Mutations in an antibody Fv directed at vitellogenin-1

The site on Caenorhabditis elegans vitellogenin-1 (vit-1) poses a mixed chemical problem: a binder must cover hydrophobic side chains on β-strands while accommodating the lysines and acidic loop residues around them. All structures and outcomes described here are computed predictions, untested by experiment.

Target sequence: SVCKVQKNQIRTFDDVLYNTPLTTCYSLIAKDCSEEPTFAVLSKKTEKNSEEMIIKVIRGEQEIVAQLQNEEIRVKVDGKKILSEDYSAHQIERLGESDIVIELPEGEVRFDGYTIKTQLPSYSRKNQLCGLCGNNDDESTNEFYTSDNTETKDIEEFHRSYLLKNEECE

Starting Fv: VH: EVQLVQSGAEVKKPGSSVKVSCKASGGTFSNYAISWVRQAPGQGLEWMGGIIPIFGTANYAQKFQGRVTITADESTSTAYMELSSLRSEDTAVYYCARGKYRGSAFDIWGQGTLVTVSS VL: NFMLTQPHSVSESPGKTVTISCTRSSGSIASNYVQWYQQRPGSAPTTVIYEDNQRPSGVPDRFSGSIDSSSNSASLTISGLKTEDEADYYCQSYDSSTHWVVFGGGTKLTVL

Numbering is sequential along each chain. Binder residues are labelled VH or VL, and unlabelled residues belong to the target. At the start, VH Ile54 and VH Phe55 cover the patch around Leu28, Phe39 and Ile58, while CDR-H1 meets the loop from Leu164 to Glu168. Each variant is built on and compared with the template, the best design so far.

VH G50A with VL Q54E changes residues in CDR-H2 and CDR-L2 that have no stable target contact. With both in place, the binder is predicted to underperform the template. Neither new residue reaches the target, but VH Thr28 loses its backbone hydrogen bond to Lys165, suggesting an indirect effect. The template is retained.

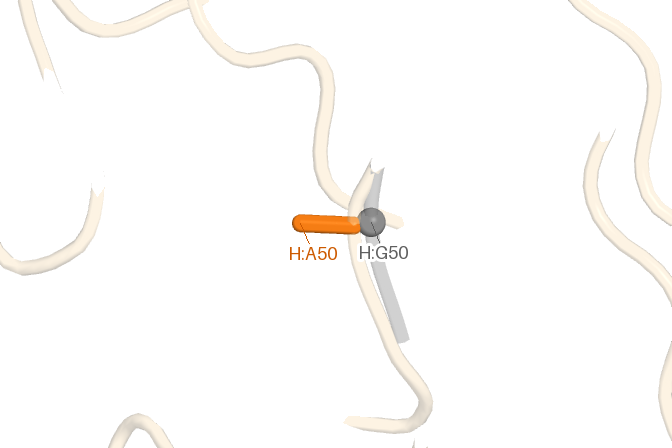
VH G50A has no target residue near enough to draw; close-ups show old side chains in gray, new ones in orange and target residues in blue. Dashes in these pictures mark polar contacts in a single prediction; some don't hold up in repeat predictions, and the text doesn't count them.

VH T28P/N31D alters CDR-H1, where VH Thr28 rests on Leu164 and Lys165, and VH Asn31 touches Leu164 and bonds to Lys56 through its backbone. This variant performs better than the template in the predictions and replaces it. VH Pro28 lies against Asn166 and Glu168, and VH Asp31 forms a salt bridge with Lys56. Charge pairing and a stiffer loop may both help, although their effects are not separated.

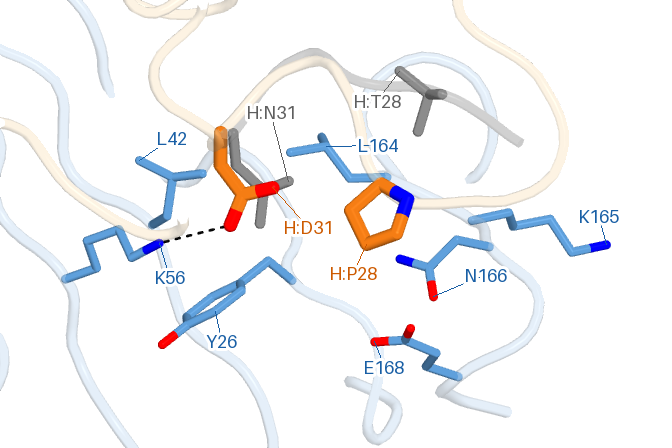
VH T28P/N31D with target residues including Lys56, Leu164, Asn166 and Glu168.

VH P28T/A33T removes the proline from Asn166 and Glu168 and enlarges a noncontacting CDR-H1 alanine. Predicted binding is on par with the template, which stays. VH Thr28 meets Lys165 and Asn166, VH Thr33 grazes Glu63, and VH Arg98 gains a salt bridge with Glu167. VL Tyr33 leaves Lys80, so gains and losses may cancel.

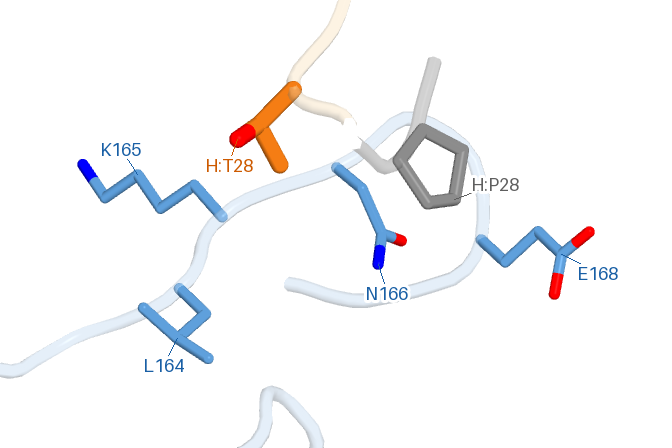
VH P28T with target Leu164, Lys165, Asn166 and Glu168.

VH P28T with VL V101L pairs the same reversion with a change at a CDR-L3 position away from the target. When these mutations are introduced, modelled binding declines slightly, and neither is kept. VH Thr28 again contacts Lys165 and Asn166, while VL Leu101 makes no lasting contact. The contacts offer no clear explanation.

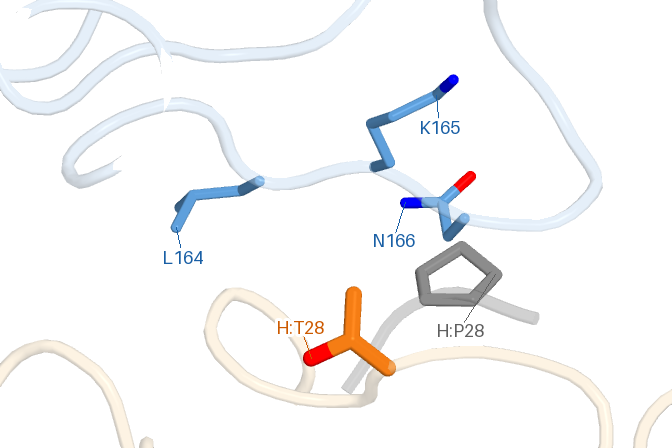
VH P28T near target Leu164, Lys165 and Asn166, with the old binder overlaid on the new pose.

VL A30G/H99R replaces a CDR-L1 alanine whose backbone bonds to Lys80 and a CDR-L3 histidine that rests on Glu61. The computed result is a decrease in binding, so the template stands. VL Arg99 forms a salt bridge with Glu61, but VL Gly30 hardly reaches Lys80, and VL Tyr33 loses that lysine too. Glycine may loosen CDR-L1 at a cost the new charge pair cannot repay, though either mutation could be responsible.

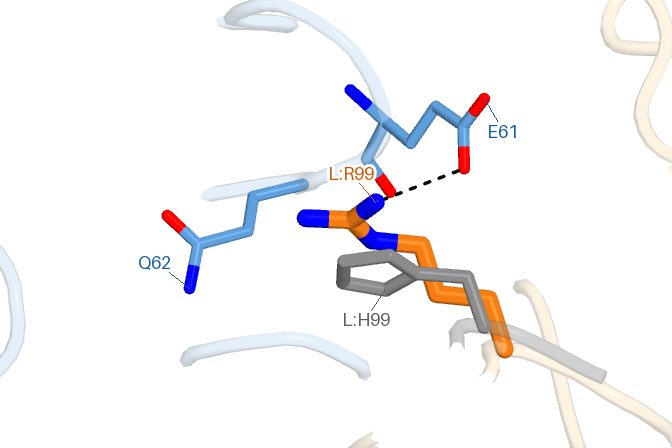
VL H99R with target Glu61 and Gln62.

VH P28T/D31N/G50A removes the proline beside Asn166 and the aspartate paired with Lys56, and adds a methyl group at noncontacting VH Gly50. With these in place, the modelled binder appears to match the template, which is kept. VH Thr28 returns to Leu164 and Lys165, and VH Asn31 holds Lys56 through its backbone only. The salt bridge therefore seems dispensable here. This sequence differs from the first variant only in lacking VL Q54E, which tentatively implicates that glutamate in the earlier decline.

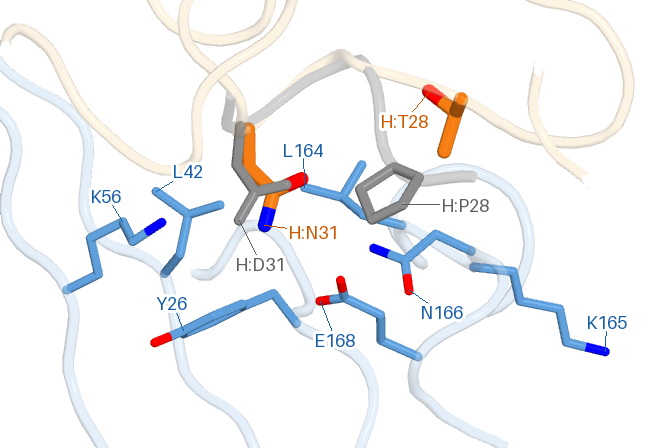
VH P28T/D31N with target residues including Lys56, Leu164, Lys165 and Asn166.

VH P28T/G99T again takes the proline off Asn166 and Glu168, and replaces a CDR-H3 glycine with no stable target contact. Against the target, this variant is predicted to perform better and becomes the template. VH Thr28 hydrogen-bonds to the Lys165 backbone and VH Asp31 gains contact with Tyr26, while VH Thr99 stays off the target. Because earlier variants carrying VH P28T show no gain, the new CDR-H3 side chain is the likelier cause, perhaps by restricting the loop.

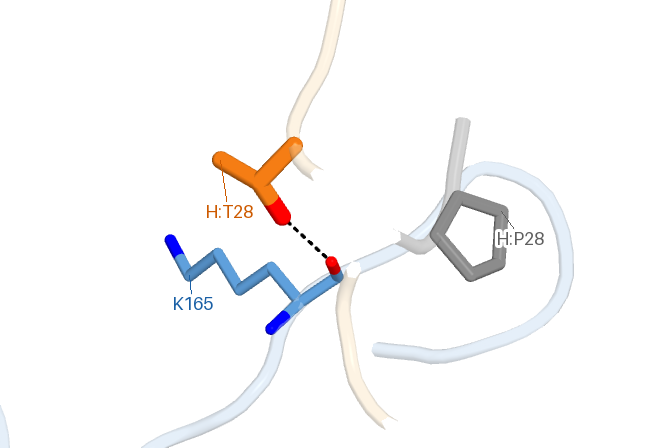
VH P28T near target Lys165, with the old binder overlaid on the new pose.

VH G50A/T99S with VL N32H changes two noncontacting residues and a CDR-L1 asparagine that only brushes Lys80. Binding is expected to be about as tight as before, and the template is unchanged. VL His32 lies against Lys80 and hydrogen-bonds to the Asp78 backbone. Loss of the bond from VH Thr28 to Lys165 may offset this.

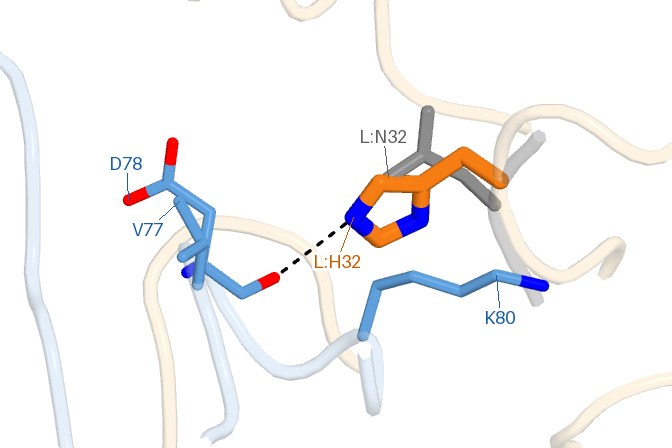
VL N32H with target Val77, Asp78 and Lys80.

VH T99S with VL N32H repeats the changes at the CDR-H3 base and beside Lys80, leaving VH Gly50 intact. When the pair is introduced, predicted binding holds steady, and the template remains. VL His32 makes the same contacts, which may only repay the cost of displacing water from polar groups. Comparison with the preceding variant suggests that VH G50A is roughly neutral.

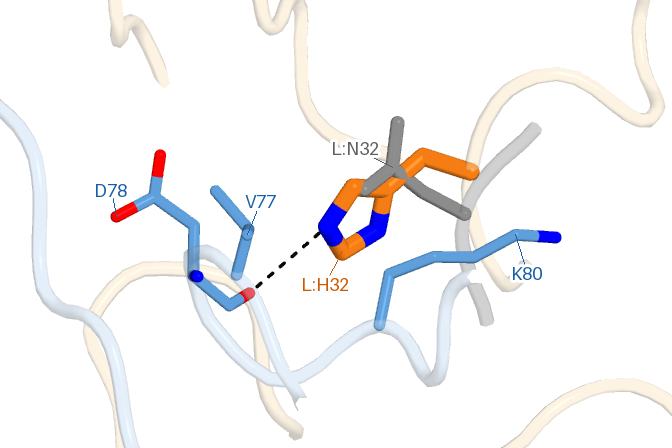
VL N32H beside target Val77, Asp78 and Lys80.

VH T28P/A58P with VL V102I replaces the threonine bonded to Lys165 and noncontacting residues in CDR-H2 and CDR-L3. No appreciable change in binding is computed, and the mutations are set aside. VH Pro28 settles on Asn166 and Glu168, and the VH Gly27 backbone bonds to Glu167, which loses its salt bridge with VH Arg98. This looks like an even exchange.

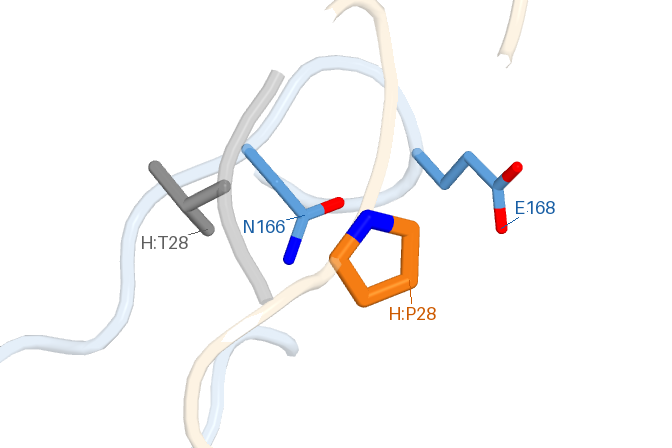
VH T28P near target Asn166 and Glu168, with the old binder overlaid on the new pose.

VH I108Y with VL T98N/W100V/V102I alters CDR-H3 and CDR-L3 residues of which only VL Thr98 touches the target, lightly, at Glu61. With these in place, the modelled binder probably underperforms the template, which is retained. VL Asn98 remains marginal, VH Thr28 shifts from Lys165 to Asn166, and VH Asp31 loses Tyr26. Any penalty is likely indirect and cannot be assigned to one mutation.

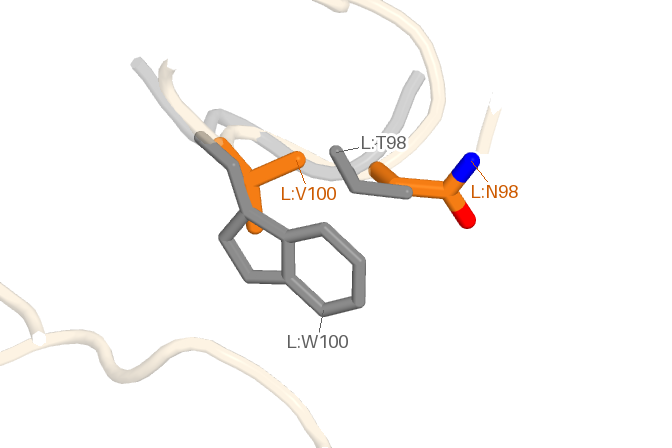
VL T98N/W100V, with no target residue near enough to draw.

VH T28P/T99A/I108Y with VL W100V replaces the threonine bonded to Lys165 and three residues lacking stable target contacts. This variant performs better in the predictions and becomes the template. VH Pro28 returns to Asn166 and Glu168, and VH Tyr101 gains contacts with Glu63 and Lys76. The other new side chains stay off the target, so they may act by repositioning CDR-H3. VH I108Y and VL W100V also occur in the preceding variant, so their value, if any, seems to depend on context.

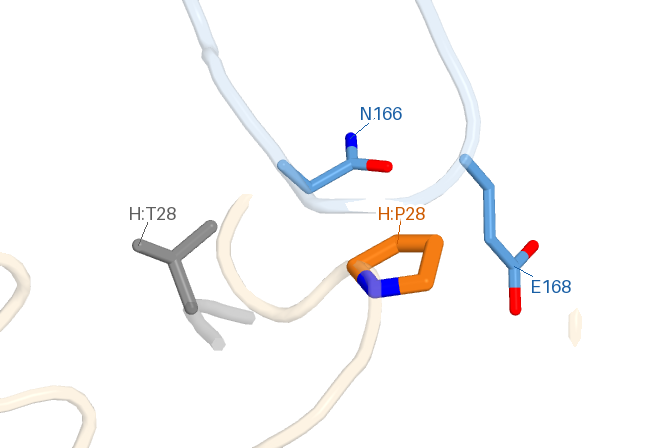
VH T28P beside target Asn166 and Glu168, with the old binder superimposed on the new pose.

VH R102Q changes a CDR-H3 arginine that bonds to the backbones of Gly60 and Glu61 and lies among Glu61, Glu63 and Asp78. Predicted affinity is level with the template, so arginine stays. VH Gln102 preserves hydrogen bonds to Glu61 and Glu63 and adds one to Asp78. Despite the acidic surroundings, reach and hydrogen bonding seem to matter more than positive charge.

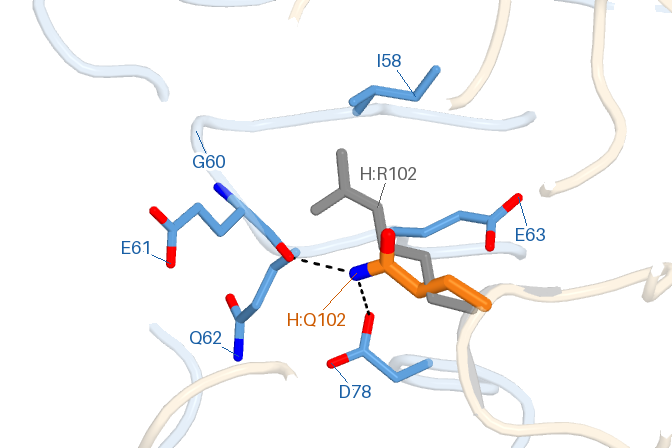
VH R102Q with target residues including Gly60, Glu61, Glu63 and Asp78.

VH P28N/G103S replaces the proline on Asn166 and Glu168 and a CDR-H3 glycine that bonds to Asp78, backbone to backbone. When both are introduced, predicted binding declines sharply, and the variant is dropped. VH Asn28 hydrogen-bonds to Asn166 and Glu168, and VH Ser103 to the Asp78 backbone, but the bonds from VH Gly27 to Glu167 and VH Phe55 to Lys31 disappear. Serine may crowd a close backbone approach, or asparagine may relax CDR-H1.

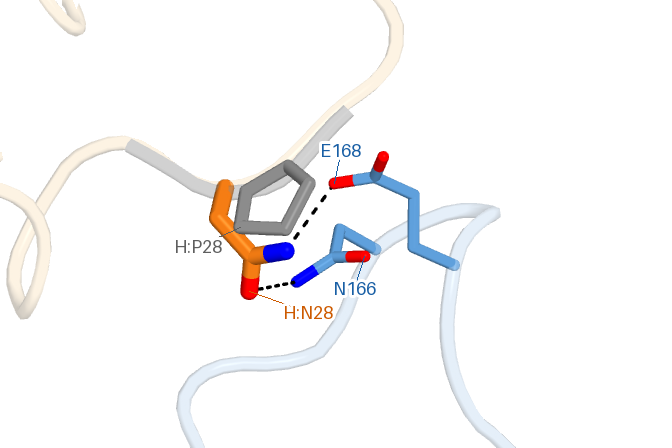
VH P28N with target Asn166 and Glu168.

The best design overall carries VH T28P/N31D/G99A/I108Y and VL W100V. It is predicted to bind far better than the starting Fv, with a confidently modelled interface.

Final Fv: VH: EVQLVQSGAEVKKPGSSVKVSCKASGGPFSDYAISWVRQAPGQGLEWMGGIIPIFGTANYAQKFQGRVTITADESTSTAYMELSSLRSEDTAVYYCARAKYRGSAFDYWGQGTLVTVSS VL: NFMLTQPHSVSESPGKTVTISCTRSSGSIASNYVQWYQQRPGSAPTTVIYEDNQRPSGVPDRFSGSIDSSSNSASLTISGLKTEDEADYYCQSYDSSTHVVVFGGGTKLTVL

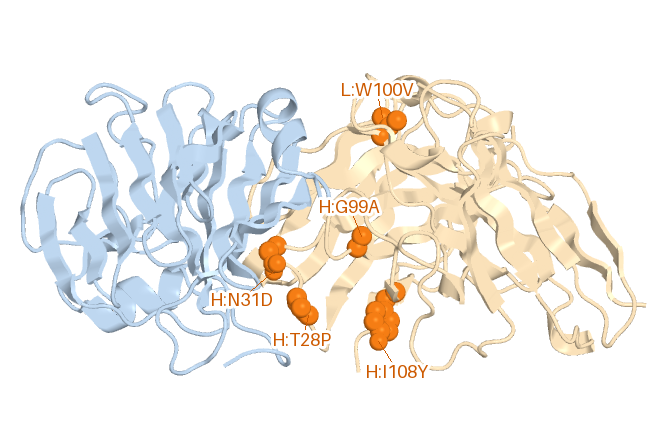
The final complex, with the target in pale blue, the binder in pale orange and side chains that differ from the start as orange spheres.

The predictions favor a binder that covers the patch around Leu28, Phe39, Leu42 and Ile58 with hydrophobic side chains, here VH Ile52, VH Ile54 and VH Phe55, although no variant tests them. In CDR-H1, proline or threonine suits VH position 28, and VH Asp31 complements Lys56 without appearing essential. CDR-H3 supplies aromatic VH Tyr101 against Val65 and Lys76 and a long hydrogen-bonding side chain at VH position 102, apparently supported by a small residue other than glycine at VH position 99. VL Ala30 and VL Tyr33 hold Lys80, while VL His99 meets Glu61. The predictions disfavor VH P28N/G103S, VL A30G/H99R and, more tentatively, VL Q54E. Added salt bridges or hydrogen bonds bring no reliable predicted gain, particularly when existing backbone contacts are lost.